Side-chain swaps in a minibinder against a cyanobacterial HEPN domain protein

The binder covers a mostly helical surface of a HEPN domain-containing protein from Cyanophyceae. Exposed nonpolar side chains lie among charged ones there, with loops alongside, and the 85-residue minibinder lays two helices across them.

Target sequence: MDKAKRTLVQFWLKKSQRDLTAAQKLAQELPDIAIYHCQQAAEKALKGFLVLHDTNPGDTHNINTLVRLASTFKPELAAVLKEAGYLSQYNQTYRYPMESTEDFNPTPGELKKADKLASDVYKNVIDSLPADITGN

Starting binder sequence: MSGLSKEEKEKLLKDVKKAEEKFFDKMDELNNALDDIEEELEKSGLDEETKEKLKMLIDEIEDRYMQMAMTMWQFARLVEEIAKQ

Predicted complex (target, then binder):
């Protein structure tokens, strides 16, 4: 694998892990932002996977689209990640002025579901990558 | 491939790979600078919602130049394939 491709994949994975950490840190105080980070974590992990397979994911935020693309390279992801599309509804970019995010705060159960789905996406992506990309 | 000699193909590939290297070096420098800014934001007295808004703008900047980096990488790989013909 060339250096440029390795850098791209590792960047997406690093940012994905940071989103998972942010979701954990913000879960109690800012659950709407925490659940957004869950969606971002899944999106970035899947984008990293697609880059490994020489596929430009573009700027889509739709998790089902990304899972479908990824499953063309690893078919078992379609079944394992079949519920990950649930995360797509939490892809909101905050804008000035801030609108109504407080009216749509996730329940603790919704946040727990989102965290599990995002973690499952990340784990399945990591398990599908060469060891020299994911760690030591 | 019609239109380019072997020597012209090799020079094009060399030049494109050099440009790719330069792009990724500058991207790494920018990534480091943005990481430092995120750390400053985390230590600041700004409220958490404001910090997250600013981090989201940094995420947008990173997403956009990552798209540029992926395009640069695809360009270099296509030139490499052409050079083999």
């Amino acid at each position: 694998m060339d250096k440029a491709k390795r850098t791209l994949v590792q960047f997406w994975l690093k940012k994905s892990q940071r989103d998972l950490t942010a979701a954990q840190k913000l879960a109690q105080e800012l659950p709407d932002i925490a659940i957004y980070h869950c969606q971002q974590a899944a999106e970035k992990a899947l984008k990293g996977f697609l880059v490994l397979h020489d596929t430009n994911p573009g700027d889509t935020h739709n998790i089902n689209t990304l899972v479908r693309l990824a499953s063309t390279f690893k078919p078992e992801l379609a079944a394992v990640l079949k519920e990950a599309g649930y995360l797509s509804q939490y892809n909101q970019t905050y804008r000035y002025p801030m609108e109504s995010t407080e009216d749509f705060n996730p329940t603790p159960g919704e946040l727990k579901k989102a965290d599990k789905l995002a973690s499952d996406v990340y784990k399945n992506v990591i398990d599908s990558l060469p060891a020299d990309i994911t760690g030591n | 491939m019609s239109g380019l000699s072997k020597e012209e193909k090799e020079k094009l590939l060399k030049d494109v790979k050099k440009a790719e290297e330069k792009f990724f070096d500058k991207m790494d420098e920018l990534n480091n600078a943005l990481d430092d800014i995120e750390e400053e934001l985390e230590k600041s007295g700004l409220d958490e919602e404001t910090k997250e808004k600013l981090k989201m703008l940094i995420d947008e900047i990173e997403d956009r130049y990552m798209q540029m980096a992926m395009t640069m990488w695809q360009f270099a790989r296509l030139v490499e394939e052409i050079a083999k013909q």

Nothing here is measured: all structures and outcomes are computed predictions. Each variant is made from the baseline, the best design so far, and compared with it.

The first variant is K53Y/D59E, in binder helix 2. K53 grazes target Y94 and M98, while D59 forms a salt bridge with target K44 near the like-charged D19. The pair is predicted to be neutral and is not kept. Y53 meets target P97 and makes a backbone hydrogen bond with Y94, but E59 loses the bridge and stays near D19, so gain and loss may cancel.

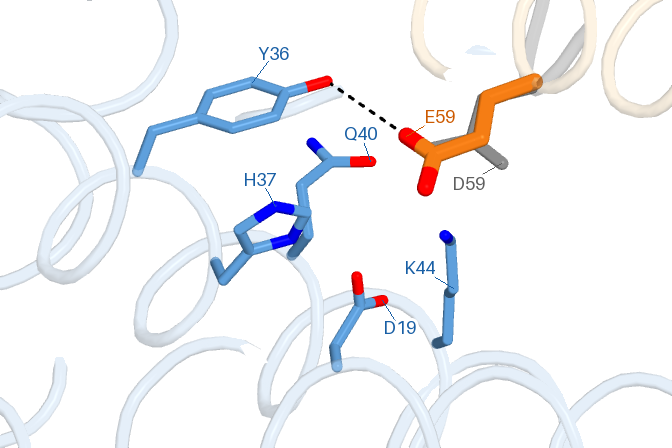
D59E, with the old side chain in gray, the new one in orange, and target D19, Y36 and K44 in blue. These views use one predicted model apiece and draw its polar contacts as dashes; a bond that most other predictions lack is treated as absent in the text.

Next comes E49Q/E52M/A69R, also in helix 2. E49 brushes target L30 and I33, E52 lies against target L26 and I33 and hydrogen-bonds to H37, and A69 just reaches target L8. The predicted effect is strongly negative. The binder can no longer be placed reliably, so no contacts are available to identify the culprit.

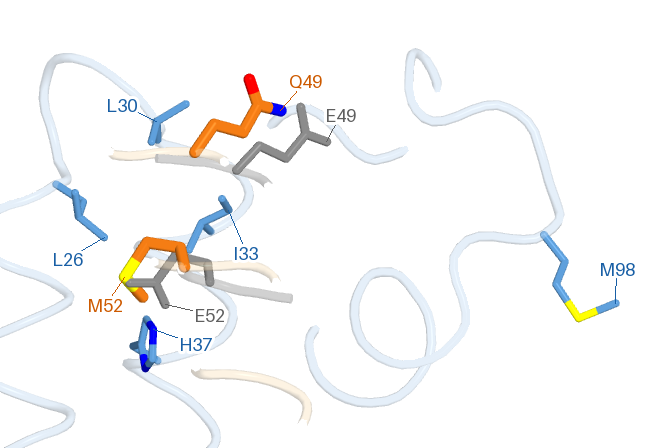
E52M and E49Q beside target L26, L30, I33 and H37.

E49R/E60R reverses two charges in helix 2, where E49 skims target L30 and I33 and E60 skims target T93. This variant is predicted to be beneficial and becomes the baseline. R49 rests on target L30 and forms salt bridges with D32 and E102, while R60 hydrogen-bonds to the backbone of target R95. A long, positive side chain probably suits the acidic patch near position 49 better than glutamate does.

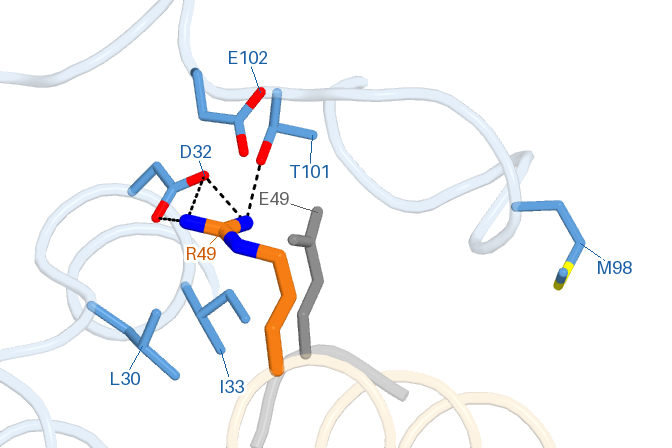
E49R with target L30, D32 and E102.

R60E restores the original glutamate in place of the arginine bonded to the target R95 backbone. The predicted effect is negligible, and the baseline keeps R60. E60 only brushes target R95 and Y96. Since the hydrogen bond appears dispensable, E49R probably accounts for the preceding gain.

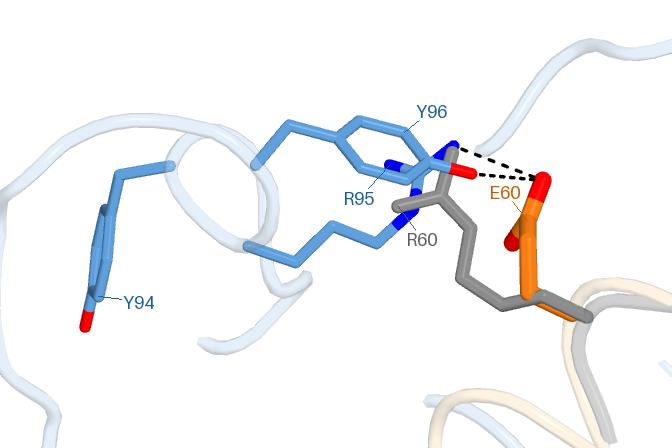
R60E next to target Y94, R95 and Y96.

D35Y/K53F/A69H spans both helices. D35, in helix 1, pairs with target R18, K53 lightly contacts the target loop from P97 to S100, and A69 grazes target L8. The combination is predicted to be strongly deleterious. F53 settles against target Y94 and Y96 and H69 against L8, but Y35 finds no lasting partner, and binder F24 loses target T7 and L8. The lost salt bridge and loosened helix 1 may outweigh the new packing, though no swap is isolated.

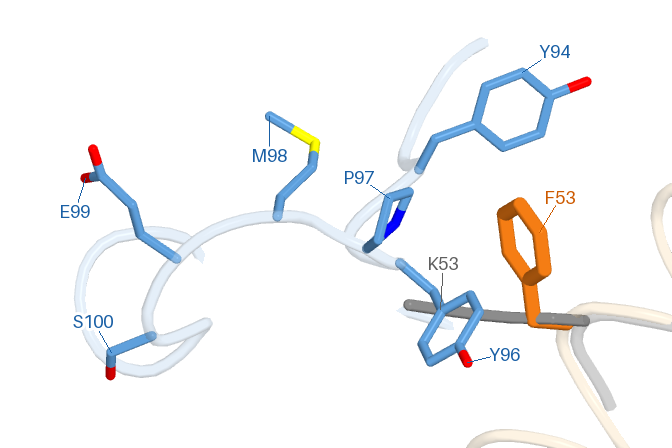
K53F beside target Y94, Y96 and P97.

In F24A/R49L, the helix 1 phenylalanine being replaced covers target A4, T7 and L8, and the arginine engages target L30, D32 and E102. A large negative effect is predicted. A24 reaches only A4, while L49 has no salt bridges and scarcely meets L30 and I33. Either the lost nonpolar bulk or the lost charge pairing could be responsible, or both.

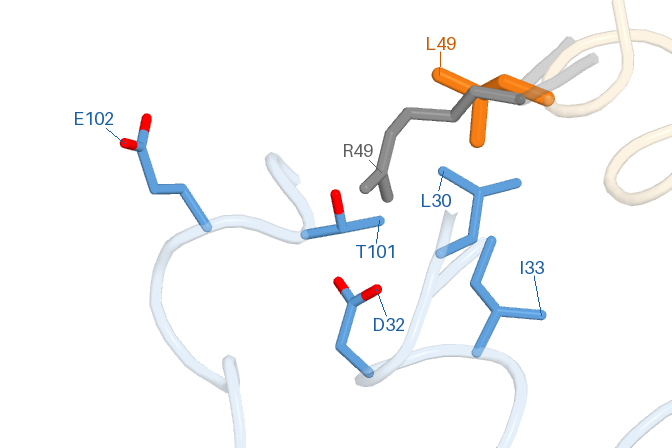
R49L with target L30, D32, I33 and E102.

L57I/R64M/M70I alters helix 2, where L57 leans on target P97, R64 has no regular partner, and M70 contacts target V51, N56 and P57. The prediction is neutral, so the baseline stands. I57 keeps P97, M64 remains unengaged, and I70 adds target L8 and W12. The contacts do not explain why this extra packing brings no gain.

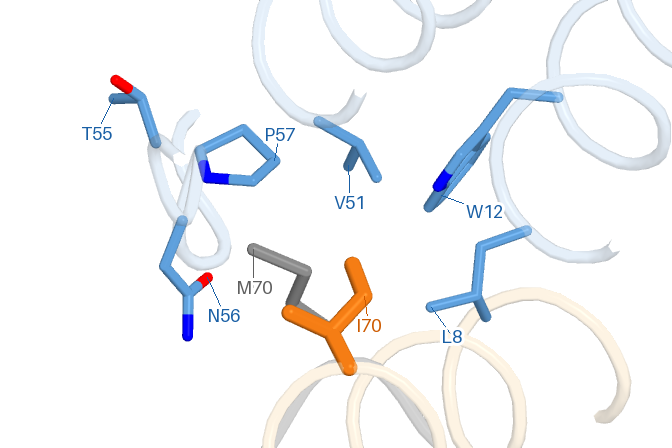
M70I among target L8, W12, V51, N56 and P57.

F24W/M66F enlarges F24, which sits on target A4, T7 and L8, and M66, which sits on target F11 and W12. These swaps are predicted to be deleterious together. W24 keeps the same partners, but F66 trades F11 for L8, and binder W73 loses its own contact with L8. The bulkier rings may crowd this patch.

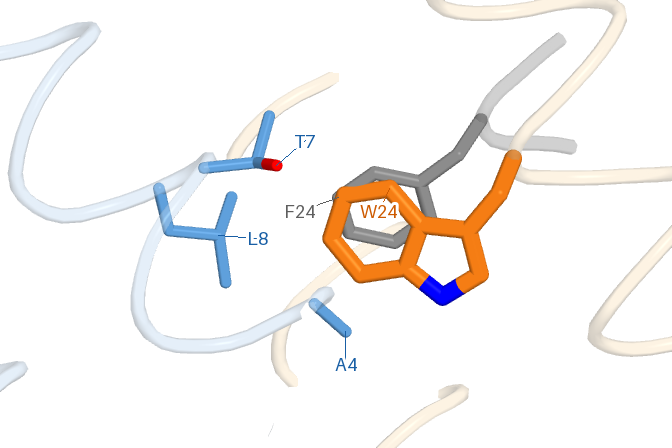
F24W against target A4, T7 and L8.

A69K lengthens the helix 2 alanine that just reaches target L8. Essentially no change is predicted, and alanine stays. K69 lies along L8 and binder D63 gains a salt bridge to target K15, while binder D35 loses its bridge to R18. Position 69 seems to tolerate a long side chain, so added size there is unlikely by itself to explain the earlier losses.

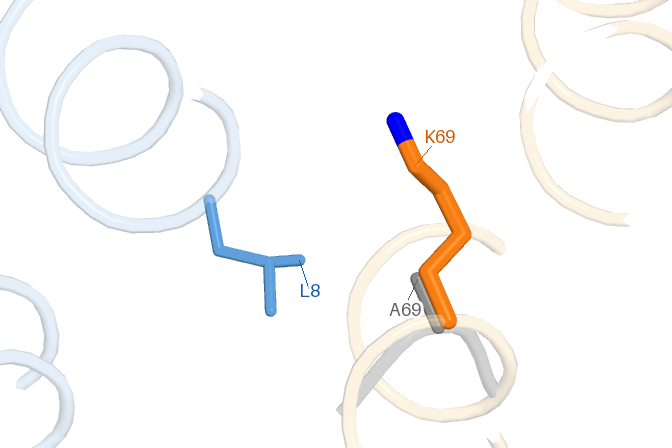
A69K beside target L8.

M70V shortens the methionine resting on target V51, N56 and P57. The predicted effect is positive, and V70 joins the baseline. Valine contacts target L8, W12 and N56, and farther away binder E42 gains a salt bridge to target K25. A compact side chain may let the helix seat better. Isoleucine also reaches L8 and W12 in a neutral variant, so fit may matter more than those contacts alone.

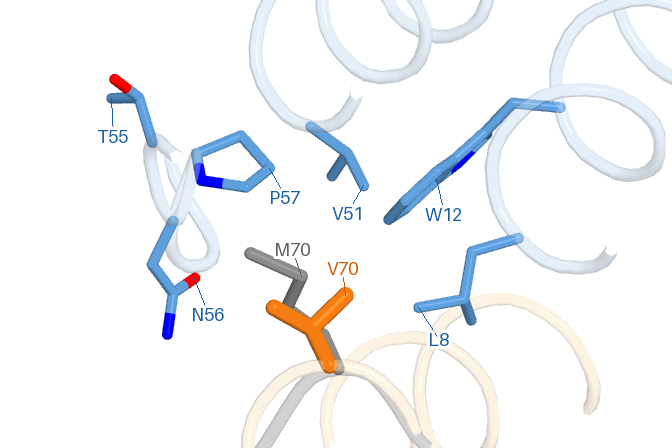
M70V among target L8, W12, V51 and N56.

M27L/E48L/K53L puts leucine at positions that only skim the target: M27 at T7, E48 at L30 and K53 at P97. The set is predicted to be neutral and is left behind. L48 nestles against target L26, E29 and L30, and L53 against P97, while L27 makes no persistent contact. Any gain from the packing may be small or offset by another swap.

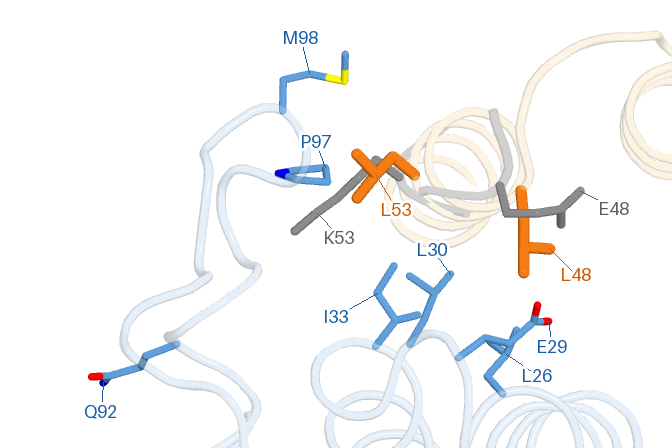
K53L and E48L with target L26, E29, L30 and P97.

In D28I/E48L/T71N, D28 of helix 1 starts without a stable partner, E48 grazes target L30, and T71 grazes target N56. The variant is predicted to be beneficial, and all three swaps are carried forward. L48 again covers target L26, E29 and L30, N71 hydrogen-bonds to N56, and I28 brushes T7 and F11. Binder M27 also gains target F11, and binder Y65 bonds to target K15. Because E48L appears in a neutral variant too, the other swaps may contribute, but none can be credited alone.

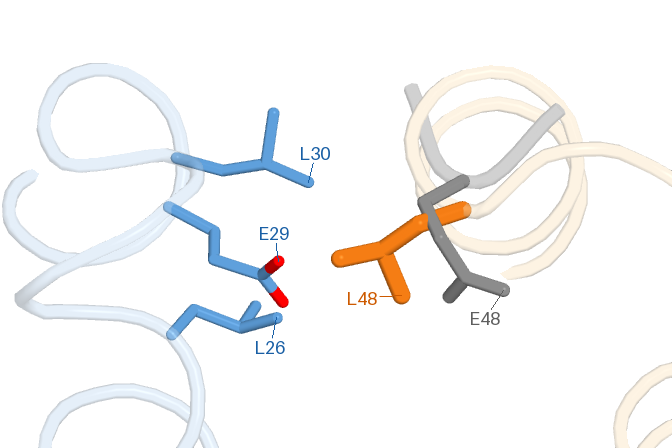
E48L facing target L26, E29 and L30.

M27L, on its own, replaces the helix 1 methionine that now touches target F11. Its predicted effect is neutral, and M27 remains. Leucine keeps the F11 contact, suggesting that either nonpolar side chain serves. The bond from binder Y65 to target K15 disappears at no evident cost.

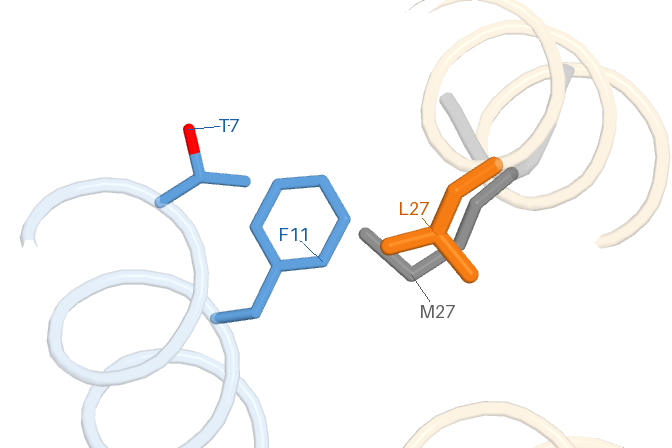
M27L near target T7 and F11.

F24K exchanges the ring lying across target A4, T7 and L8 for a charged chain. This swap is predicted to be strongly deleterious. K24 fails to hold any target residue, and binder M66 loses L8. Lysine is costly to bury, and the result suggests that this largely nonpolar patch needs a broad hydrophobic partner, consistent with the variant containing F24A.

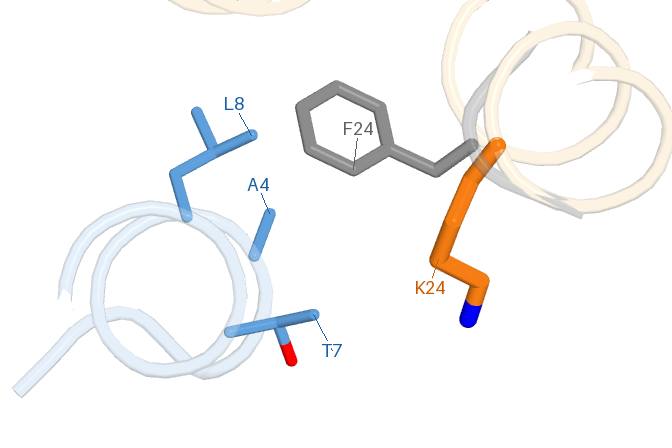
F24K with target A4, T7 and L8.

D59Q/Y65D/M66Y changes the middle of helix 2. Binder D59 bonds to target Y36 and K44, Y65 to target K15, and M66 fits against target L8, F11 and W12. The predicted effect is negative. Q59 retains only glancing contacts, D65 disengages, and Y66 meets F11, W12 and K15 but not L8. The changes at 59 and 66 are the likelier causes, since losing the Y65 bond is tolerated in M27L.

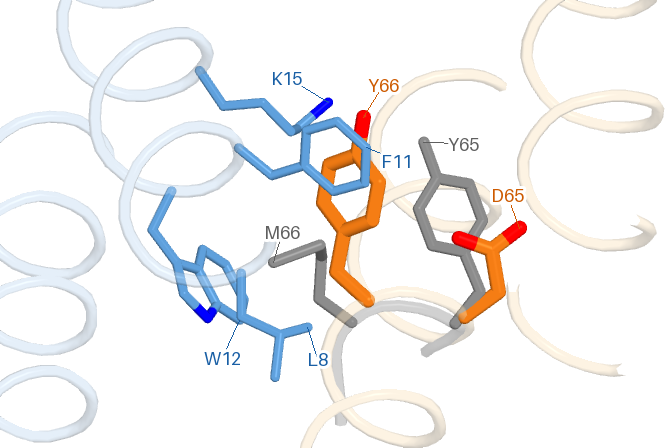
M66Y and Y65D beside target L8, F11, W12 and K15.

E52D/L57M/D63S acts on the same helix. E52 lies over target L26, L30 and I33, L57 meets target P97, and D63 sits near the like-charged target E43. Together the swaps are predicted to be deleterious. D52 keeps I33 and bonds to H37 but gives up both leucines, M57 hardly reaches P97, and S63 has no lasting partner. Lost packing may outweigh any relief from charge repulsion.

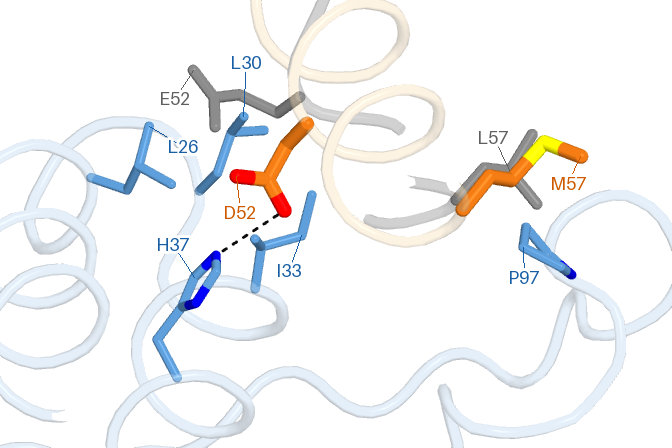
E52D and L57M with target L26, L30, I33, H37 and P97.

The best design overall carries D28I/E48L/E49R/E60R/M70V/T71N. Its predicted improvement over the start is large, and its interface is modelled with confidence.

Final binder sequence: MSGLSKEEKEKLLKDVKKAEEKFFDKMIELNNALDDIEEELEKSGLDLRTKEKLKMLIDRIEDRYMQMAVNMWQFARLVEEIAKQ

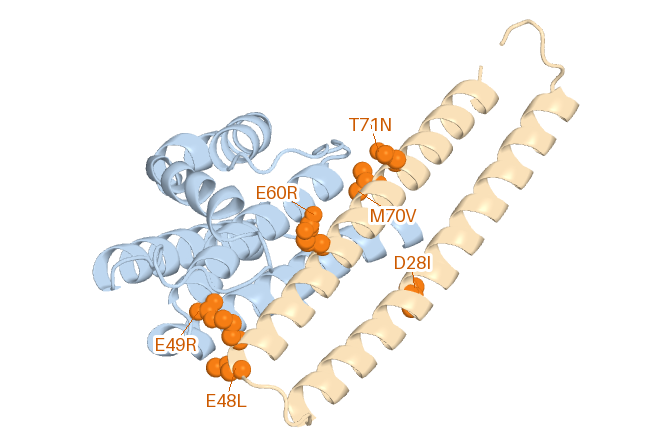
The final complex, with the target in pale blue, the binder in pale orange, and side chains that differ from the start as orange spheres.

The predictions favor a binder that covers the target's A4, T7, L8, F11 and W12 with well-fitted nonpolar side chains: phenylalanine at binder position 24, methionine at 66 and a compact valine at 70, alongside the unvaried W73. They also favor arginine at 49, facing target D32 and E102. Support is less direct for leucine at 48, asparagine at 71 and isoleucine at 28, which help as a group, and for retaining binder D35, E52, L57 and D59. Positions 27, 60 and 69 allow some latitude. The changes to avoid are a charged residue at 24 and, judging from combined swaps, a small one there, loss of the positive charge at 49, a shorter acid at 52 and aromatic rings at 66.